User: The target is a NUDIX hydrolase from the Terrabacteria group, and the binder is a 78-residue minibinder.
Target sequence: MRKEKLEELHHLIEELKTVNKERLFEPCSFLKSEVYQCYLNNGQMIKREKIIKGEKEGSAVIILPVIEDDKVILIVEPRVFSKRTVGIGLPAGYIEKKEPSYGAAVRELEEEIGYMPKRLISLGGFYQDMGCSSAYNECFLALDCYKAGNQHLDEGEYIKYFNCYYDEALELINMGYIEGCNAIITLERAKKYMKVRNKK
Starting binder sequence: GSRRPIPPLPVLNELRQVTKDAVKEGKTVEEIEALLDEILKERGDDMKVRLVLIFSPDGELTAVLIIFLTPEEAEAAQ
All structures and binding changes discussed here are computed by a model; none has been measured. Each variant is compared with the reference, meaning the best design so far. The first variant is L53S. What does Leu53 do before the edit?

Model: Leu53 sits in the binder's first strand, where its backbone hydrogen-bonds with the backbone of the target's Lys118 and Leu120. Its side chain makes no listed contact. The predicted affinity of L53S is about the same, so the starting design stays the reference. Ser53 keeps both backbone bonds. Elsewhere, Val29 loses its packing on Lys118, while Ile67 gains contact with Met116 and Ala77 with Tyr146. Backbone pairing doesn't depend on a particular side chain, which probably explains why this swap is tolerated.

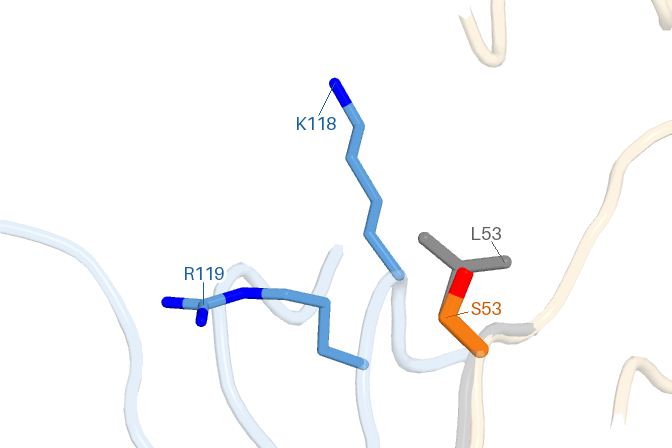
Close-up of L53S near the target's Lys118 and Arg119, with the old side chain in gray, the new one in orange and target residues in blue. The close-ups each come from a single predicted structure, whose polar contacts are dashed; the text follows the consensus of the predictions, so the two can differ.

User: Next is E30F/F55S, on the starting design. What do those two residues touch?

Model: Glu30, in the binder's second helix, only grazes the target's Lys118. Phe55, in the first strand, lays its ring against the target's Arg119, and its backbone bonds with that of Leu120 and Ser122.

User: And how does the pair do?

Model: It is a poorer predicted binder, and the reference is unchanged. Phe30 finds no steady partner on the target. Ser55 keeps the backbone bonds but loses the packing on Arg119, and the binder's Arg50 now lies near Lys118, positive beside positive. The likely cost is the lost aromatic surface, the lost negative charge near Lys118, or both; the pair can't separate them.

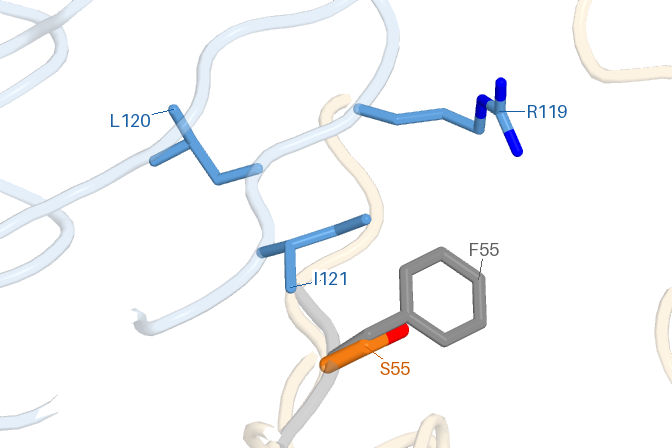
Close-up of F55S beside the target's Arg119, Leu120 and Ile121.

User: Then V52W/S56T. Val52 is in the first strand, packed on the target's Val106 and Pro117, and Ser56, in the loop just after it, lightly touches Ile121 and Ser122. Does a large aromatic ring help at 52?

Model: Not in this combination: a large loss in affinity is predicted, and the reference stays. The model no longer places the binder with confidence, so the new contacts can't be read. Trp is far bulkier than Val and may not fit between the two chains, though S56T changes at the same time and its share is unknown.

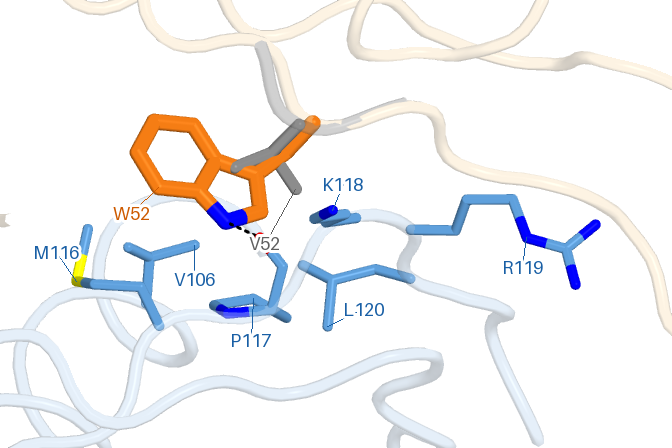
Close-up of V52W among the target's Val106, Met116, Pro117, Lys118, Arg119 and Leu120.

User: What about A63R? Ala63 is in the binder's second strand, against the target's Tyr102.

Model: This edit is predicted to destabilize the complex, so Ala63 remains in the reference. Arg63 still packs on Tyr102, so the contacts don't show where the loss comes from. One possibility is that a long, charged side chain is costly to bury where a small one sat.

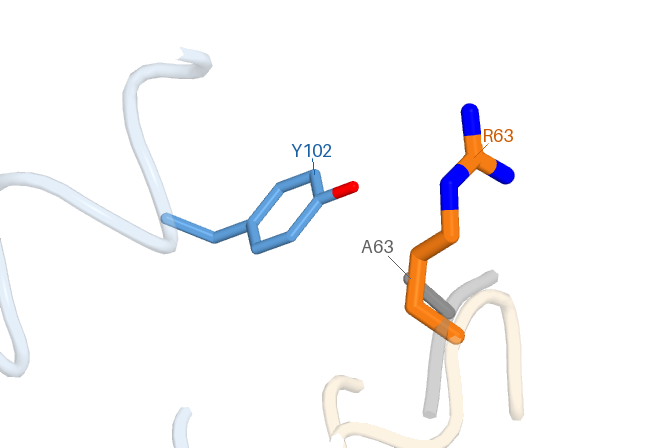
Close-up of A63R against the target's Tyr102.

User: The next variant is N13P/A76D. Asn13 is in the first helix and Ala76 in the third. Does either reach the target?

Model: Neither has a steady target contact. No real change in affinity is predicted, and the reference stands. Pro13 and Asp76 don't touch the target either, which fits the flat result.

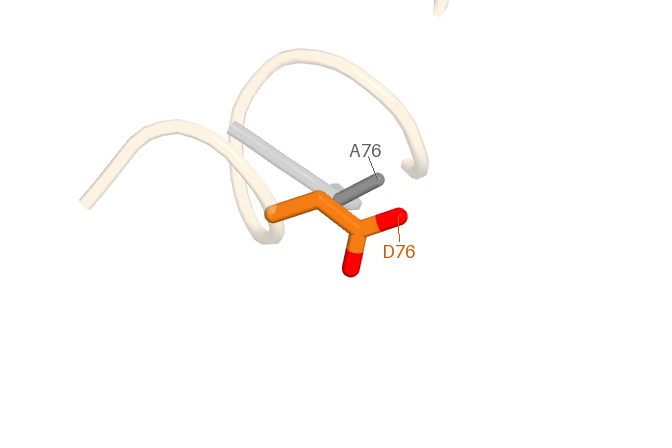
Close-up of A76D, with no target residue near enough to be drawn.

User: Now G59L, still on the starting design. Gly59 is in the loop between the binder's two strands. What is it doing there?

Model: Nothing steady with the target; Gly has no side chain to offer. With Leu there, the variant is a better predicted binder and becomes the new reference. Leu59 packs on the target's Ile121 and Tyr193. The gain probably comes from greasy surface filling a spot that Gly left empty.

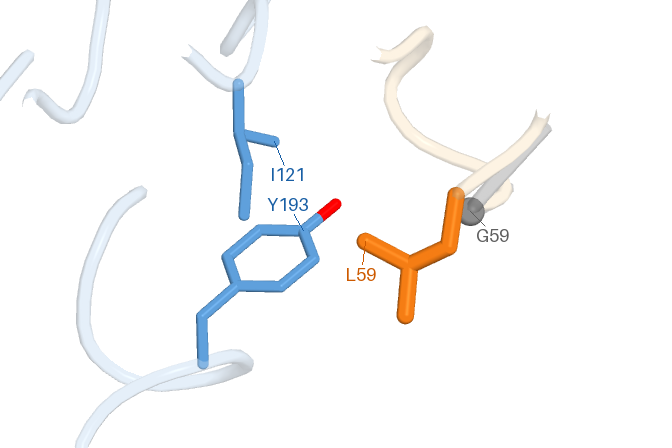
Close-up of G59L reaching the target's Ile121 and Tyr193.

User: So Leu59 is carried forward. On that background comes V52I, which adds one carbon to the residue packed on Val106 and Pro117. What happens?

Model: Predicted affinity barely moves, and the reference keeps Val52. Ile52 packs on the same two target residues, while the binder's Leu65 loses its contact with Val106. The two side chains are close in size and equally greasy, so a similar result is reasonable.

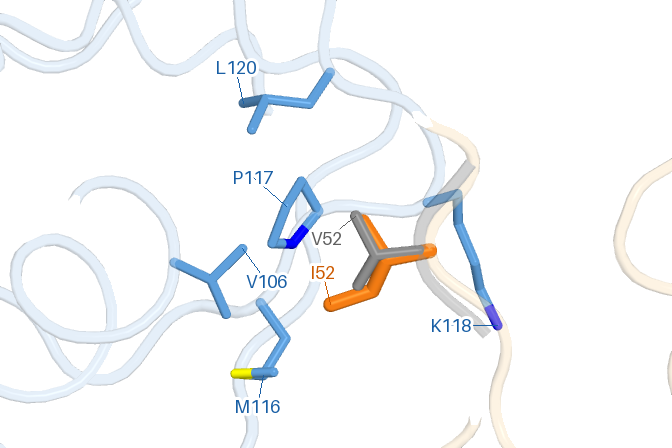
Close-up of V52I near the target's Val106, Met116, Pro117, Lys118 and Leu120.

User: A63R returns, this time with Leu59 in place. Ala63 still packs on Tyr102. Is the prediction the same as before?

Model: No. This time the variant is predicted to bind about as well as the reference, which still keeps Ala63. Arg63 packs on Tyr102 and also hydrogen-bonds to it, and the binder's Glu33 forms a salt bridge with Lys118. Against that, Val52 and Leu65 both lose their packing on Val106. These polar gains may offset the greasy losses, so the effect of Arg here seems to depend on the rest of the design.

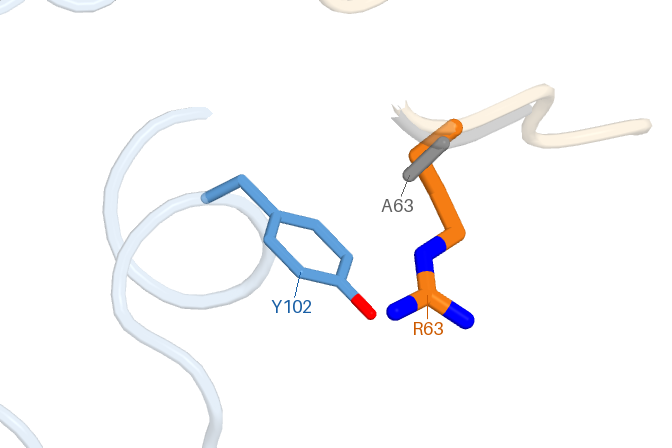
Close-up of A63R with the target's Tyr102, in the design that carries Leu59.

User: Next, L53E/F55S. What are the two residues touching in the current reference?

Model: Leu53 still pairs through its backbone with Lys118 and Leu120. Phe55 packs on Arg119 and Ile121, and its backbone bonds with Leu120 and Ser122.

User: Does the strand put up with both edits?

Model: The model predicts a large drop in affinity, so neither is kept. The backbone bonds all survive, and Ser55 still touches Ile121, but the packing on Arg119 is gone. Val29 and Glu30 also come away from Lys118, and Ala63 from Tyr102. Ala77 gains Tyr146, while the binder's Glu73 sits near the target's Glu110, two negative charges together. Losing the Phe ring is a likely part of the cost, as F55S also appears in the earlier poorer variant, but no variant tests it alone.

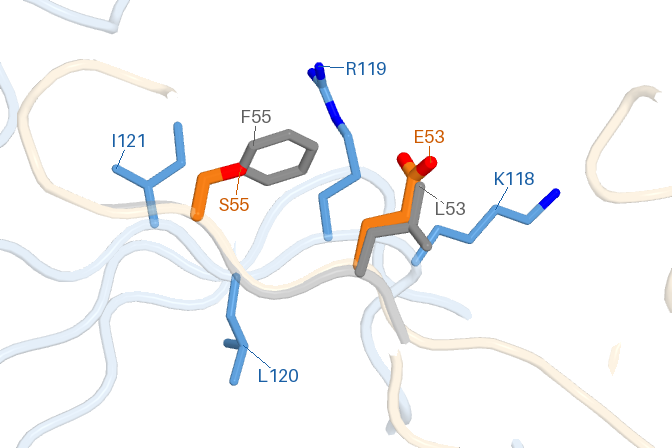
Close-up of L53E/F55S along the target's Lys118, Arg119, Leu120 and Ile121.

User: A gentler edit at 63 follows: A63S, again where Ala packs on Tyr102.

Model: It is predicted to be neutral, and Ala63 stays in the reference. Ser63 packs on Tyr102 just as Ala does. The two are nearly the same size, so the added hydroxyl seems to bring neither a clear benefit nor a clear cost.

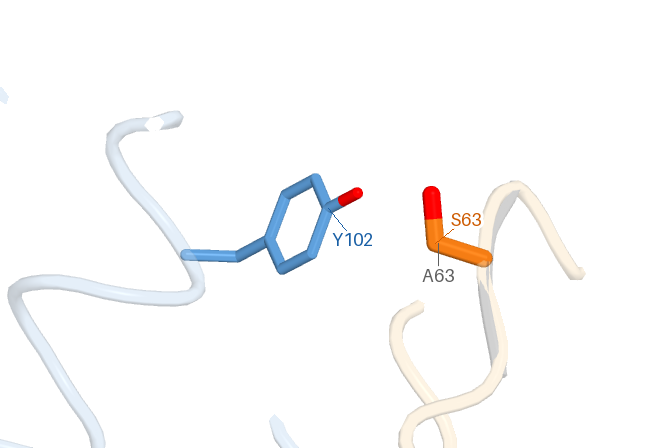
Close-up of A63S against the target's Tyr102.

User: Then P57D. Pro57 is in the loop after the first strand. What does it contribute?

Model: It packs on the target's Ser122, and its backbone hydrogen-bonds to Tyr193. Putting Asp there leaves predicted affinity roughly level, so the reference doesn't change. Asp57 keeps the backbone bond to Tyr193 but not the packing on Ser122, and its side chain makes no listed contact in exchange. That small loss of packing seems to matter little.

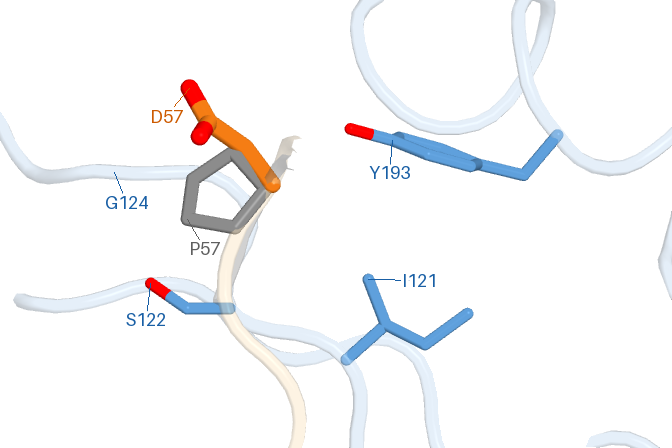
Close-up of P57D near the target's Ile121, Ser122, Gly124 and Tyr193.

User: The same position is edited again in D37E/P57E. Asp37 is in the second helix with no steady target contact, and Pro57 is as just described. Does a longer acid behave differently?

Model: This variant is predicted to stabilize the complex, and it becomes the new reference with both edits. Glu57 packs on Leu123, its side chain hydrogen-bonds to the backbone of Gly124, and its own backbone still bonds to Tyr193. Glu37 touches nothing on the target. The extra length of Glu over Asp probably lets it reach Gly124, which makes P57E the likelier source of the gain, though D37E was not tested separately.

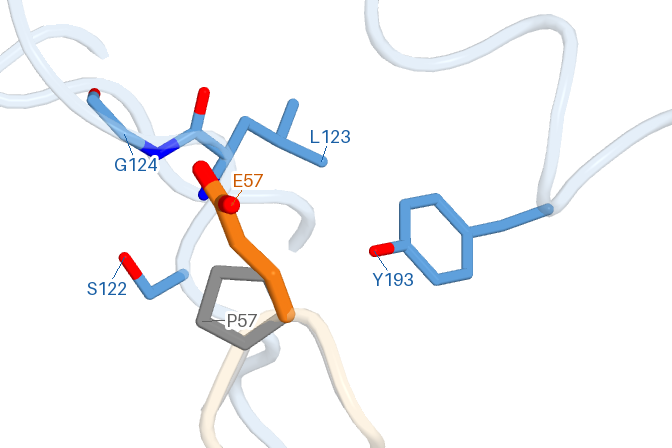
Close-up of P57E with the target's Ser122, Leu123, Gly124 and Tyr193.

User: With Leu59, Glu37 and Glu57 now in the reference, I54L is next. Ile54 is in the first strand, packed on Tyr102 and Leu120. Is Leu an even trade?

Model: The prediction says no: I54L is a poorer predicted binder, and Ile54 is retained. Yet Leu54 keeps both contacts and adds the target's Phe140, so the contacts don't explain the loss. Ile and Leu match in size and greasiness but branch differently, and that difference in shape may matter here.

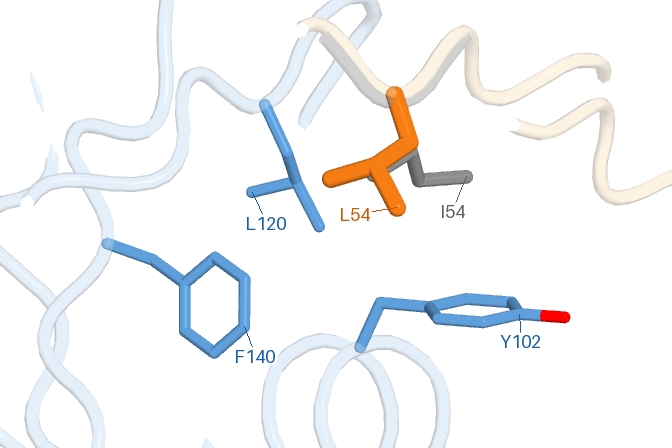
Close-up of I54L among the target's Tyr102, Leu120 and Phe140.

User: And I54V/S56N? Ile54 has the contacts just given, and Ser56 brushes Ile121 and Ser122.

Model: Predicted affinity is essentially unchanged, so the reference remains as it is. Val54 still packs on Tyr102 and Leu120, and Asn56 touches Ile121 and Ser122 as lightly as Ser did. Val is a slightly smaller side chain that branches as Ile does, which may be why it is accepted, with the caution that the two edits were made together.

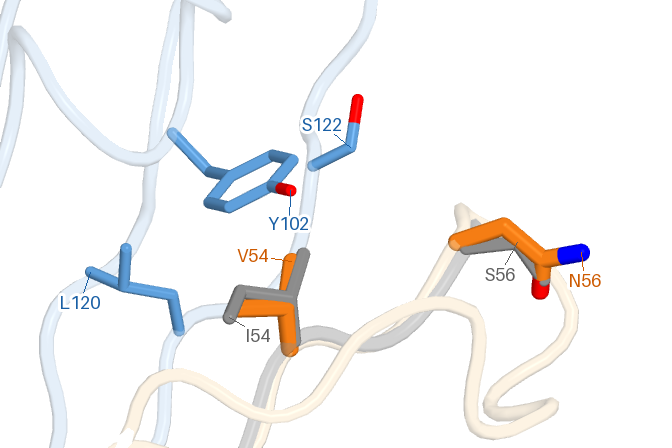
Close-up of I54V/S56N with the target's Tyr102, Leu120 and Ser122.

User: Next, L59M, at the loop position where Leu packs on Ile121 and Tyr193. Does Met do as well?

Model: About as well, by prediction; there is no clear gain, so Leu59 stays. Met59 packs on the same two target residues. Both side chains are greasy and of similar size, which fits the even result.

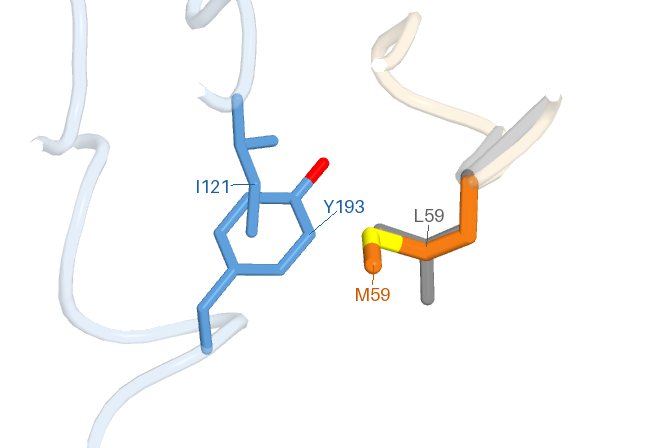
Close-up of L59M against the target's Ile121 and Tyr193.

User: Which design is the best overall, then, and what does this target want from a binder?

Model: The best is the reference carrying G59L, D37E and P57E, with a large predicted gain over the starting design.
Final binder sequence: GSRRPIPPLPVLNELRQVTKDAVKEGKTVEEIEALLEEILKERGDDMKVRLVLIFSEDLELTAVLIIFLTPEEAEAAQ

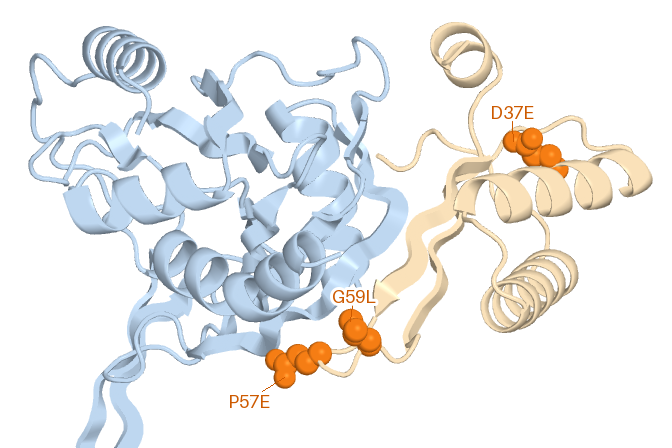
The whole final complex, with the target in pale blue, the binder in pale orange and the side chains that differ from the start as orange spheres.

The predictions favor a binder whose first strand pairs, backbone to backbone, with the target strand at Lys118, Leu120 and Ser122. Position 53 contributes through that pairing and accepts Ser; Glu there was seen only in a much poorer double variant.

Around the pairing, greasy side chains do much of the work. Position 52 suits Val or Ile against Val106 and Pro117, while Trp is a risk, though it was tried only alongside S56T. Position 54 suits Ile, probably Val too, but not Leu. Position 55 is best left as Phe, over Arg119 and Ile121: both variants with Ser there fared worse, each with a second edit.

In the loop, position 59 wants a greasy side chain, Leu or Met, to cover Ile121 and Tyr193. Position 57 probably wants Glu, long enough to reach the backbone of Gly124; Asp there gave no gain. At 63, facing Tyr102, small Ala or Ser is the safe choice, since Arg was poorer in one background and neutral in another.

Finally, charge deserves attention. Lys118 favors acids nearby, and in the final model Glu30 forms a salt bridge with it, so placing positive charge there is best avoided. Near the target's Glu110 the reverse applies: the binder's Arg4 pairs with it, while Glu73 sits close with the same charge, a spot that remains untested.